Interviewer: The target is the transcriptional regulator MraZ from Thermus thermophilus: MPFGEYQYSLDDKGRVVIPAPFRDFVEDGLVLTRGMEGCLYVFPLDRWKKIEEQLVNLPLTDAEARAFVRFFYSGAHKTRMDSASRVLIPPPLRLFAGLKEGGEVVIAGAPGRLEIWSQERWWKAIEEVLAKPPAPEALKGLVG

The starting binder is: SRAERTRAYLKLLLFFVELMGGGDDAKRVVEELAENDPERLRRLAESIMANPANSREFVAFLQRRAQ

All structures and outcomes here are computed predictions, not laboratory measurements.

The first trial gives the binder methionine in place of Leu44, tryptophan in place of Pro52 and valine in place of Ser55. What happens?

Designer: They are predicted to stabilize the complex, and become the baseline. On helix 4, Trp52 keeps proline's contacts with target Met36 and Phe68 and adds Phe71, while Val55 settles against Met36. Binder residue 44 trades target Ala138 for Leu139. Extra nonpolar packing may help, but no substitution earns individual credit.

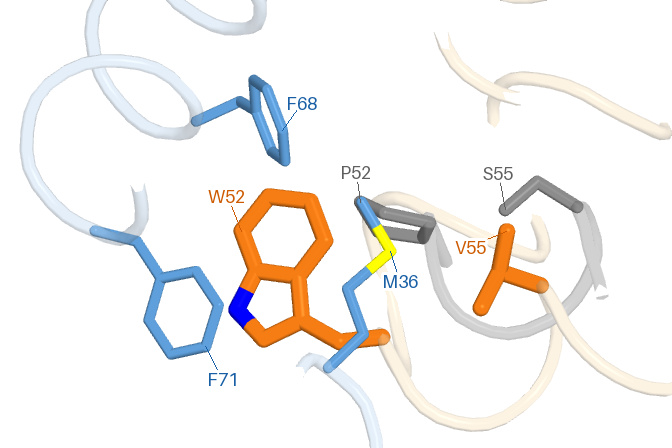
Tryptophan in place of Pro52 and valine in place of Ser55, old side chains gray and new orange, with target Met36, Phe68 and Phe71 blue. Here and below, any dashes link polar atoms that lie close in one sampled model; the discussion ignores those that don't recur across predictions.

Interviewer: Glutamine in place of Met20, with glutamate in place of Ala53?

Designer: The pair is predicted to diminish binding. Met20 lay against target Tyr41 and Arg113, and Ala53 against target Glu37; now the binder cannot be placed reliably.

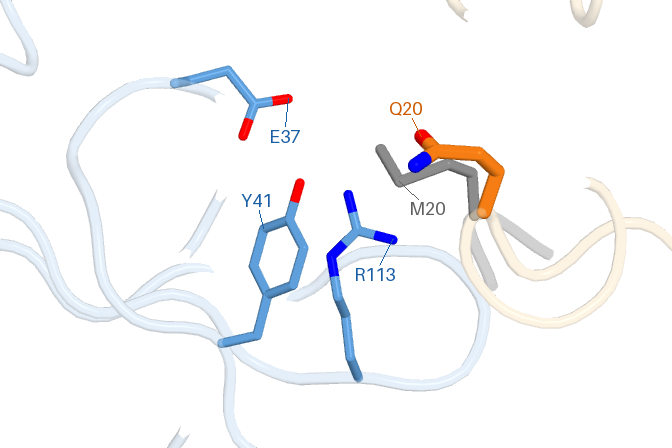
Glutamine in place of Met20, with target Tyr41 and Arg113.

Interviewer: Isoleucine in place of Leu19, and leucine in place of Met44?

Designer: That is computed to be unfavorable. Residue 19 keeps target Ile51 and Phe72, swaps Phe43 for Met36 and loses a backbone hydrogen bond to Arg47. Leu44 gains contacts, but either substitution could be responsible.

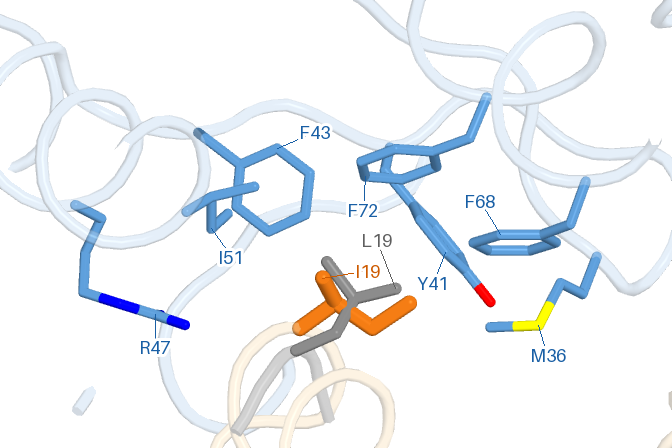
Isoleucine in place of Leu19, with target Phe43, Ile51 and Phe72.

Interviewer: What about glutamine in place of Met20 alone?

Designer: It is predicted to be harmful, leaving no dependable pose. A polar amide probably suits target Tyr41 and the stem of Arg113 less than methionine does.

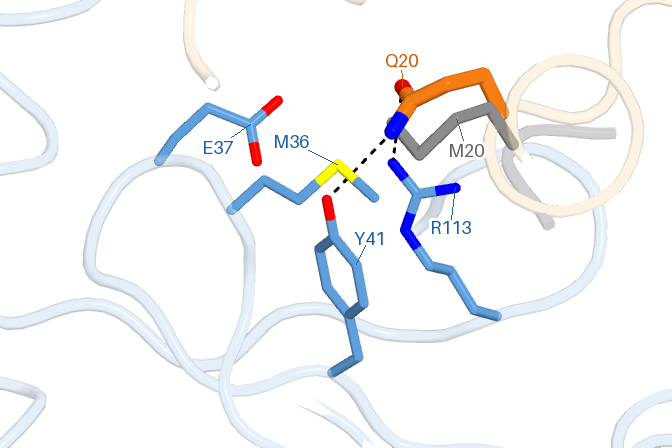
Glutamine in place of Met20, with target Met36, Tyr41 and Arg113.

Interviewer: Lysine in place of Ala8, on helix 1?

Designer: It is predicted to boost binding slightly, and joins the baseline. Lysine retains alanine's contact with target Pro59 and adds a salt bridge to Asp62.

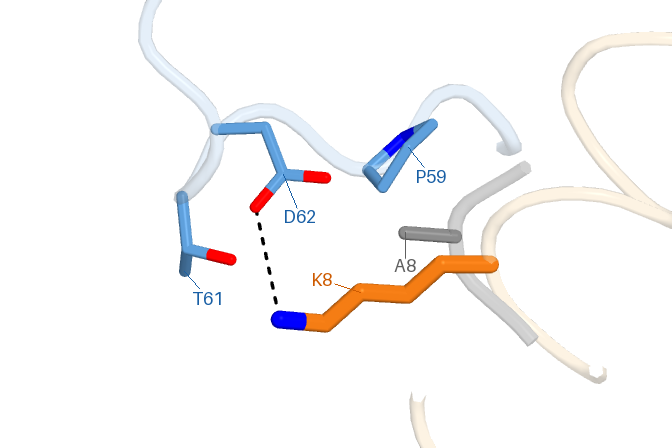
Lysine in place of Ala8, with target Pro59 and Asp62.

Interviewer: Phenylalanine in place of Leu19, plus proline in place of Trp52?

Designer: They are predicted to destabilize the complex severely, and no credible pose emerges. Phenylalanine may crowd leucine's site among target Phe43, Ile51 and Phe72, while proline removes tryptophan's broad ring.

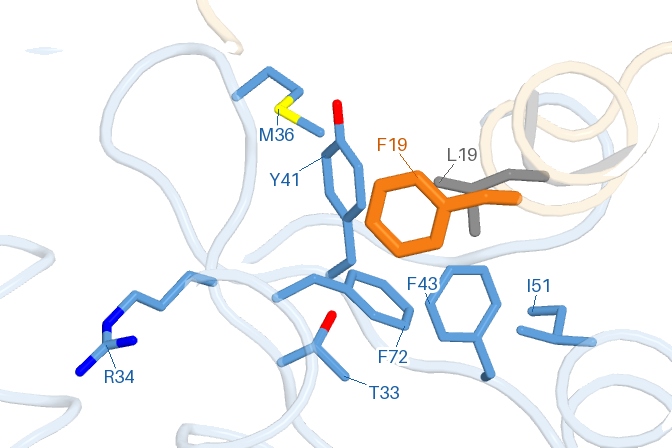
Phenylalanine in place of Leu19, with target Phe43, Ile51 and Phe72.

Interviewer: Lysine in place of Met49, on helix 3?

Designer: That is predicted to be damaging. Lysine still touches target Glu64 and gains a salt bridge to Asp62, but binder Phe15 loses target Ile51. The contacts offer no clear explanation.

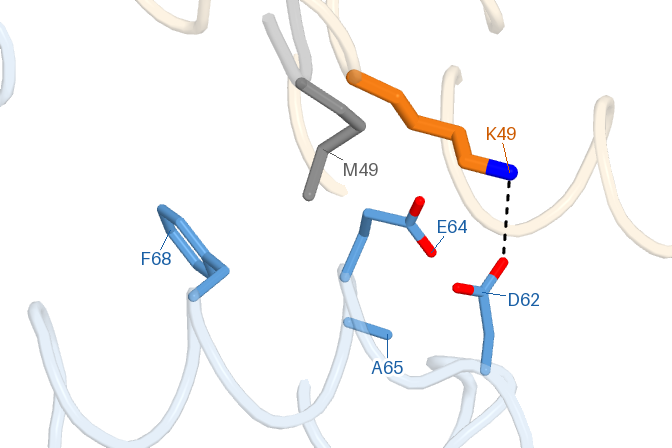
Lysine in place of Met49, with target Asp62 and Glu64.

Interviewer: Suppose lysine in place of Met49 comes with glutamate in place of Arg56 and leucine in place of Phe58?

Designer: The combination is computed to be unfavorable. Arg56's salt bridges to target Glu37 and Glu115 give way to likely repulsion from Glu37, although Leu58 gains packing. Lys49 alone was already a predicted liability.

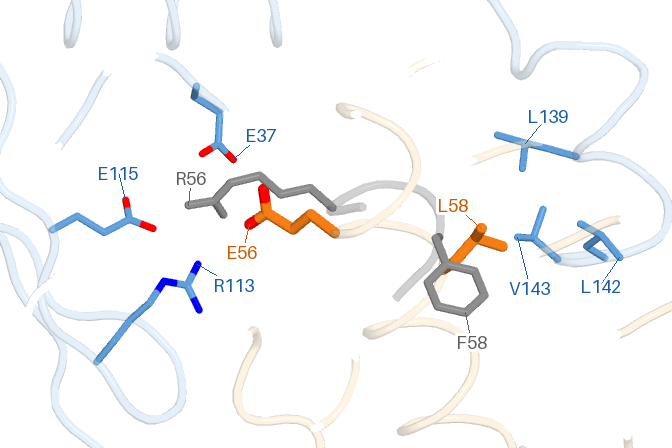
Glutamate in place of Arg56 and leucine in place of Phe58, with target Glu37, Glu115 and Leu139.

Interviewer: Methionine in place of Leu19?

Designer: It is predicted to be tolerated, without gain, so the baseline stands. Methionine keeps target Met36 and Phe72 and loses Phe43 and Ile51; a backbone hydrogen bond to Arg47 may compensate.

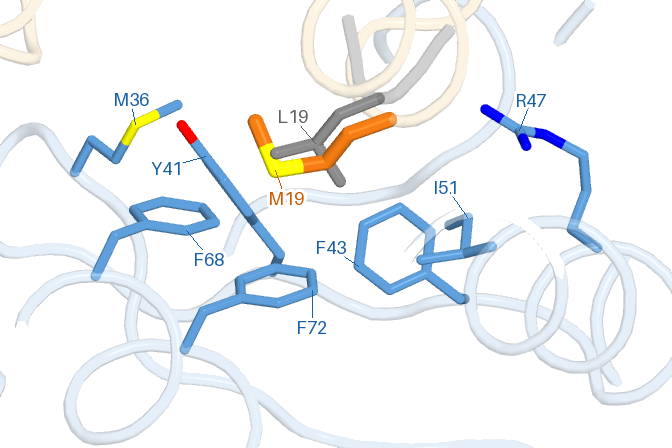
Methionine in place of Leu19, with target Met36, Arg47 and Phe72.

Interviewer: Arginine in place of Lys8, isoleucine in place of Trp52 and lysine in place of Ala53?

Designer: Together they are predicted to diminish binding sharply. Arg8 lacks the bridge to target Asp62, Ile52 loses target Phe68 and Phe71, and Lys53 only grazes the target. Lost aromatic packing plausibly contributes.

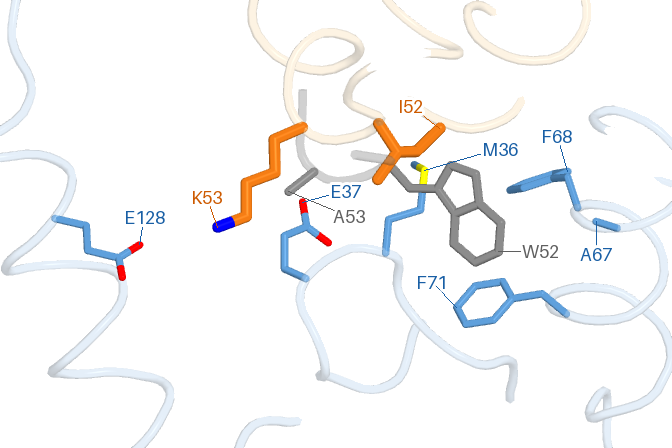
Isoleucine in place of Trp52 and lysine in place of Ala53, with target Met36, Phe68 and Phe71.

Interviewer: Valine in place of Thr6, proline in place of Trp52 and alanine in place of Glu57?

Designer: This trial is predicted to be harmful. Residue 6 makes no lasting contact either way, and Ala57 rests on target Leu139. Pro52 loses target Phe68, again suggesting that tryptophan matters.

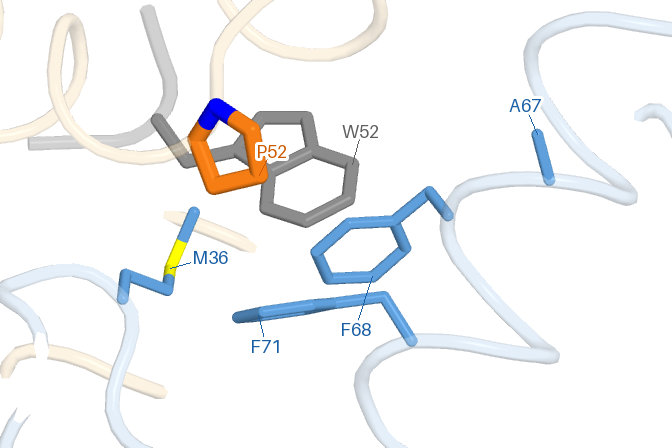
Proline in place of Trp52, with target Met36, Phe68 and Phe71.

Interviewer: Serine in place of Lys8?

Designer: It is predicted to be harmless but no better, so Lys8 stays. Serine keeps target Pro59, and binder Arg5 takes over the bridge to target Asp62, perhaps covering the loss.

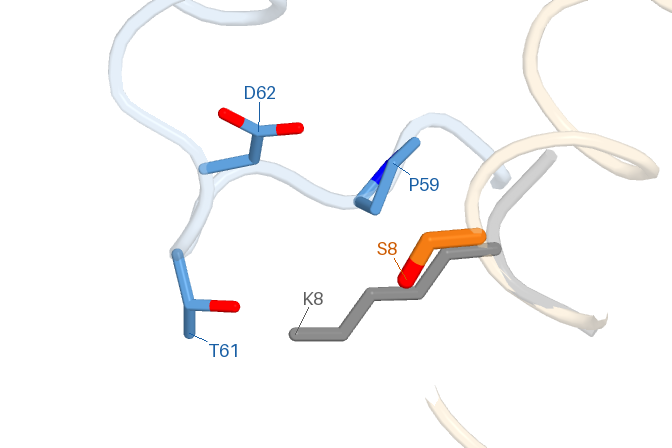
Serine in place of Lys8, with target Pro59 and Asp62.

Interviewer: Histidine in place of Phe16?

Designer: That is predicted to be very damaging, with no trustworthy pose. Phe16 sat against target Met36 and Phe68, a greasy surface probably ill suited to a smaller, polar ring.

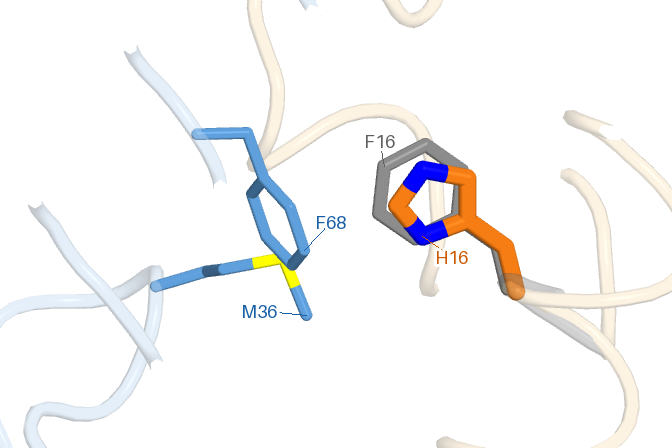
Histidine in place of Phe16, with target Met36 and Phe68.

Interviewer: Arginine in place of Lys11, with isoleucine in place of Leu19?

Designer: The pair is predicted to be advantageous, and enters the baseline. Arg11 keeps target Asn57 and adds Pro59. Ile19 retains target Phe72 but moves from Met36, Phe43 and Ile51 to Tyr41 and Phe68. Isoleucine also appeared in a losing pair, so its own contribution is uncertain.

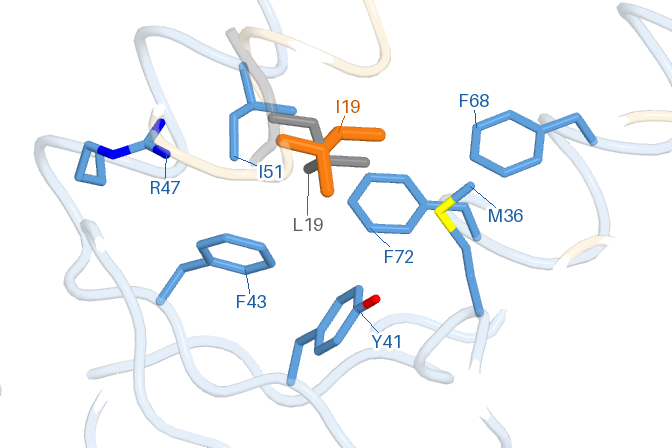
Isoleucine in place of Leu19, with target Tyr41, Phe68 and Phe72.

Interviewer: Lysine in place of Phe15, and leucine in place of Phe16?

Designer: They are predicted to destabilize the complex greatly, leaving its arrangement unresolved. Both rings touched target Phe68, and Phe15 also covered target Ile51, Leu55 and Leu58, where burying a charge is probably costly.

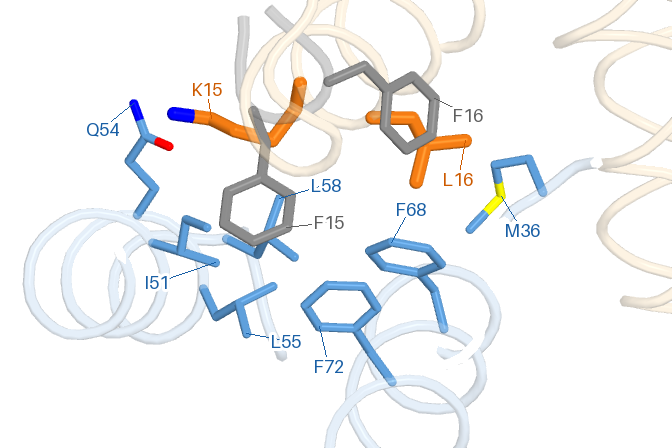
Lysine in place of Phe15 and leucine in place of Phe16, with target Leu55, Leu58 and Phe68.

Interviewer: Tyrosine in place of Arg56?

Designer: It is computed to be strongly unfavorable. Salt bridges to target Glu37 and Glu128 give way to hydrogen bonds with Glu37 and Tyr41. This acidic patch appears to prefer a positive charge.

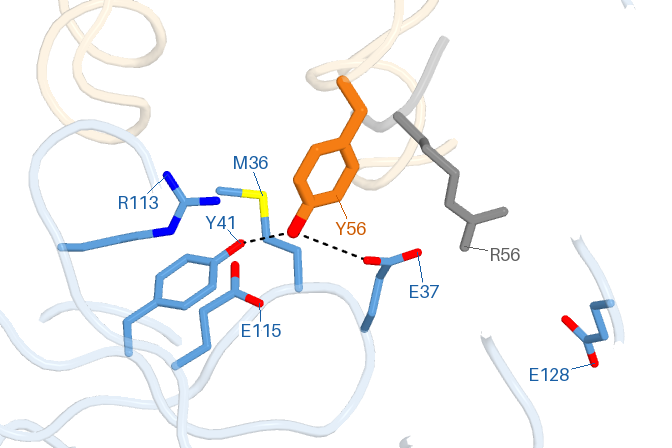
Tyrosine in place of Arg56, with target Glu37, Tyr41 and Glu128.

Interviewer: Leucine in place of Ile48, and histidine in place of Met49?

Designer: They are predicted to be very harmful. Residue 48 loses its faint contact with target Met36, while His49 still meets target Glu64. The binder shifts and its Lys8 loses a bridge to Glu64, though the cause is unclear.

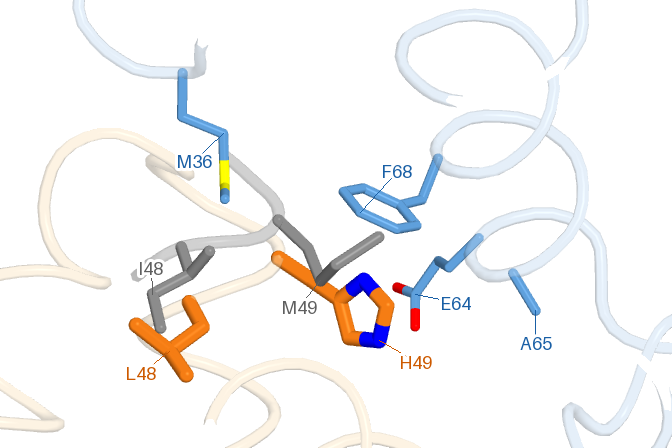
Leucine in place of Ile48 and histidine in place of Met49, with target Met36 and Glu64.

Interviewer: Valine in place of Phe15?

Designer: It is predicted to be tolerated, with no advantage, so Phe15 remains. Valine keeps target Gln54, Leu55 and Leu58 but loses Ile51, Phe68 and Phe72. The binder repositions and its Ile19 picks up Ile51, possibly compensating.

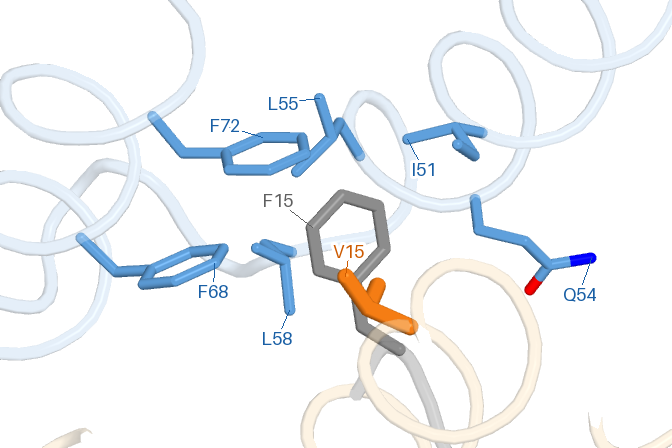
Valine in place of Phe15, with target Ile51, Leu55 and Leu58.

Interviewer: Which design comes out best?

Designer: The one carrying Lys8, Arg11, Ile19, Met44, Trp52 and Val55. It is predicted to bind far better than the start, with moderate confidence in the modelled interface: SRAERTRKYLRLLLFFVEIMGGGDDAKRVVEELAENDPERLRRMAESIMANWANVREFVAFLQRRAQ

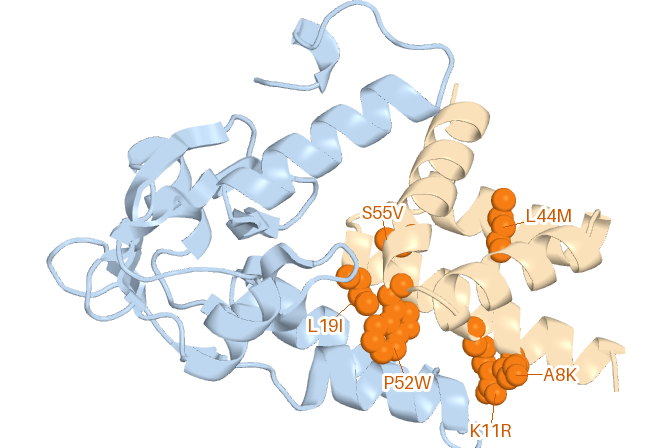
The final complex, target pale blue and binder pale orange, with side chains that differ from the start as orange spheres.

Interviewer: What does this target want from a binder?

Designer: The predictions favor a nonpolar core from helices 1 and 4 over target Met36, Phe68, Phe71 and Phe72. On the binder, that means phenylalanine at 16, methionine at 20 and probably tryptophan at 52. Position 15 accepts phenylalanine or valine, and 19 takes leucine, methionine or, in some combinations, isoleucine.

Around that core, they favor binder Arg56 facing the target's glutamates and, weakly, Lys8 near target Asp62. They argue against polar replacements at binder positions 16 and 20, removing the positive charge at 56, and lysine at 49, where even a new salt bridge accompanies weaker predicted binding.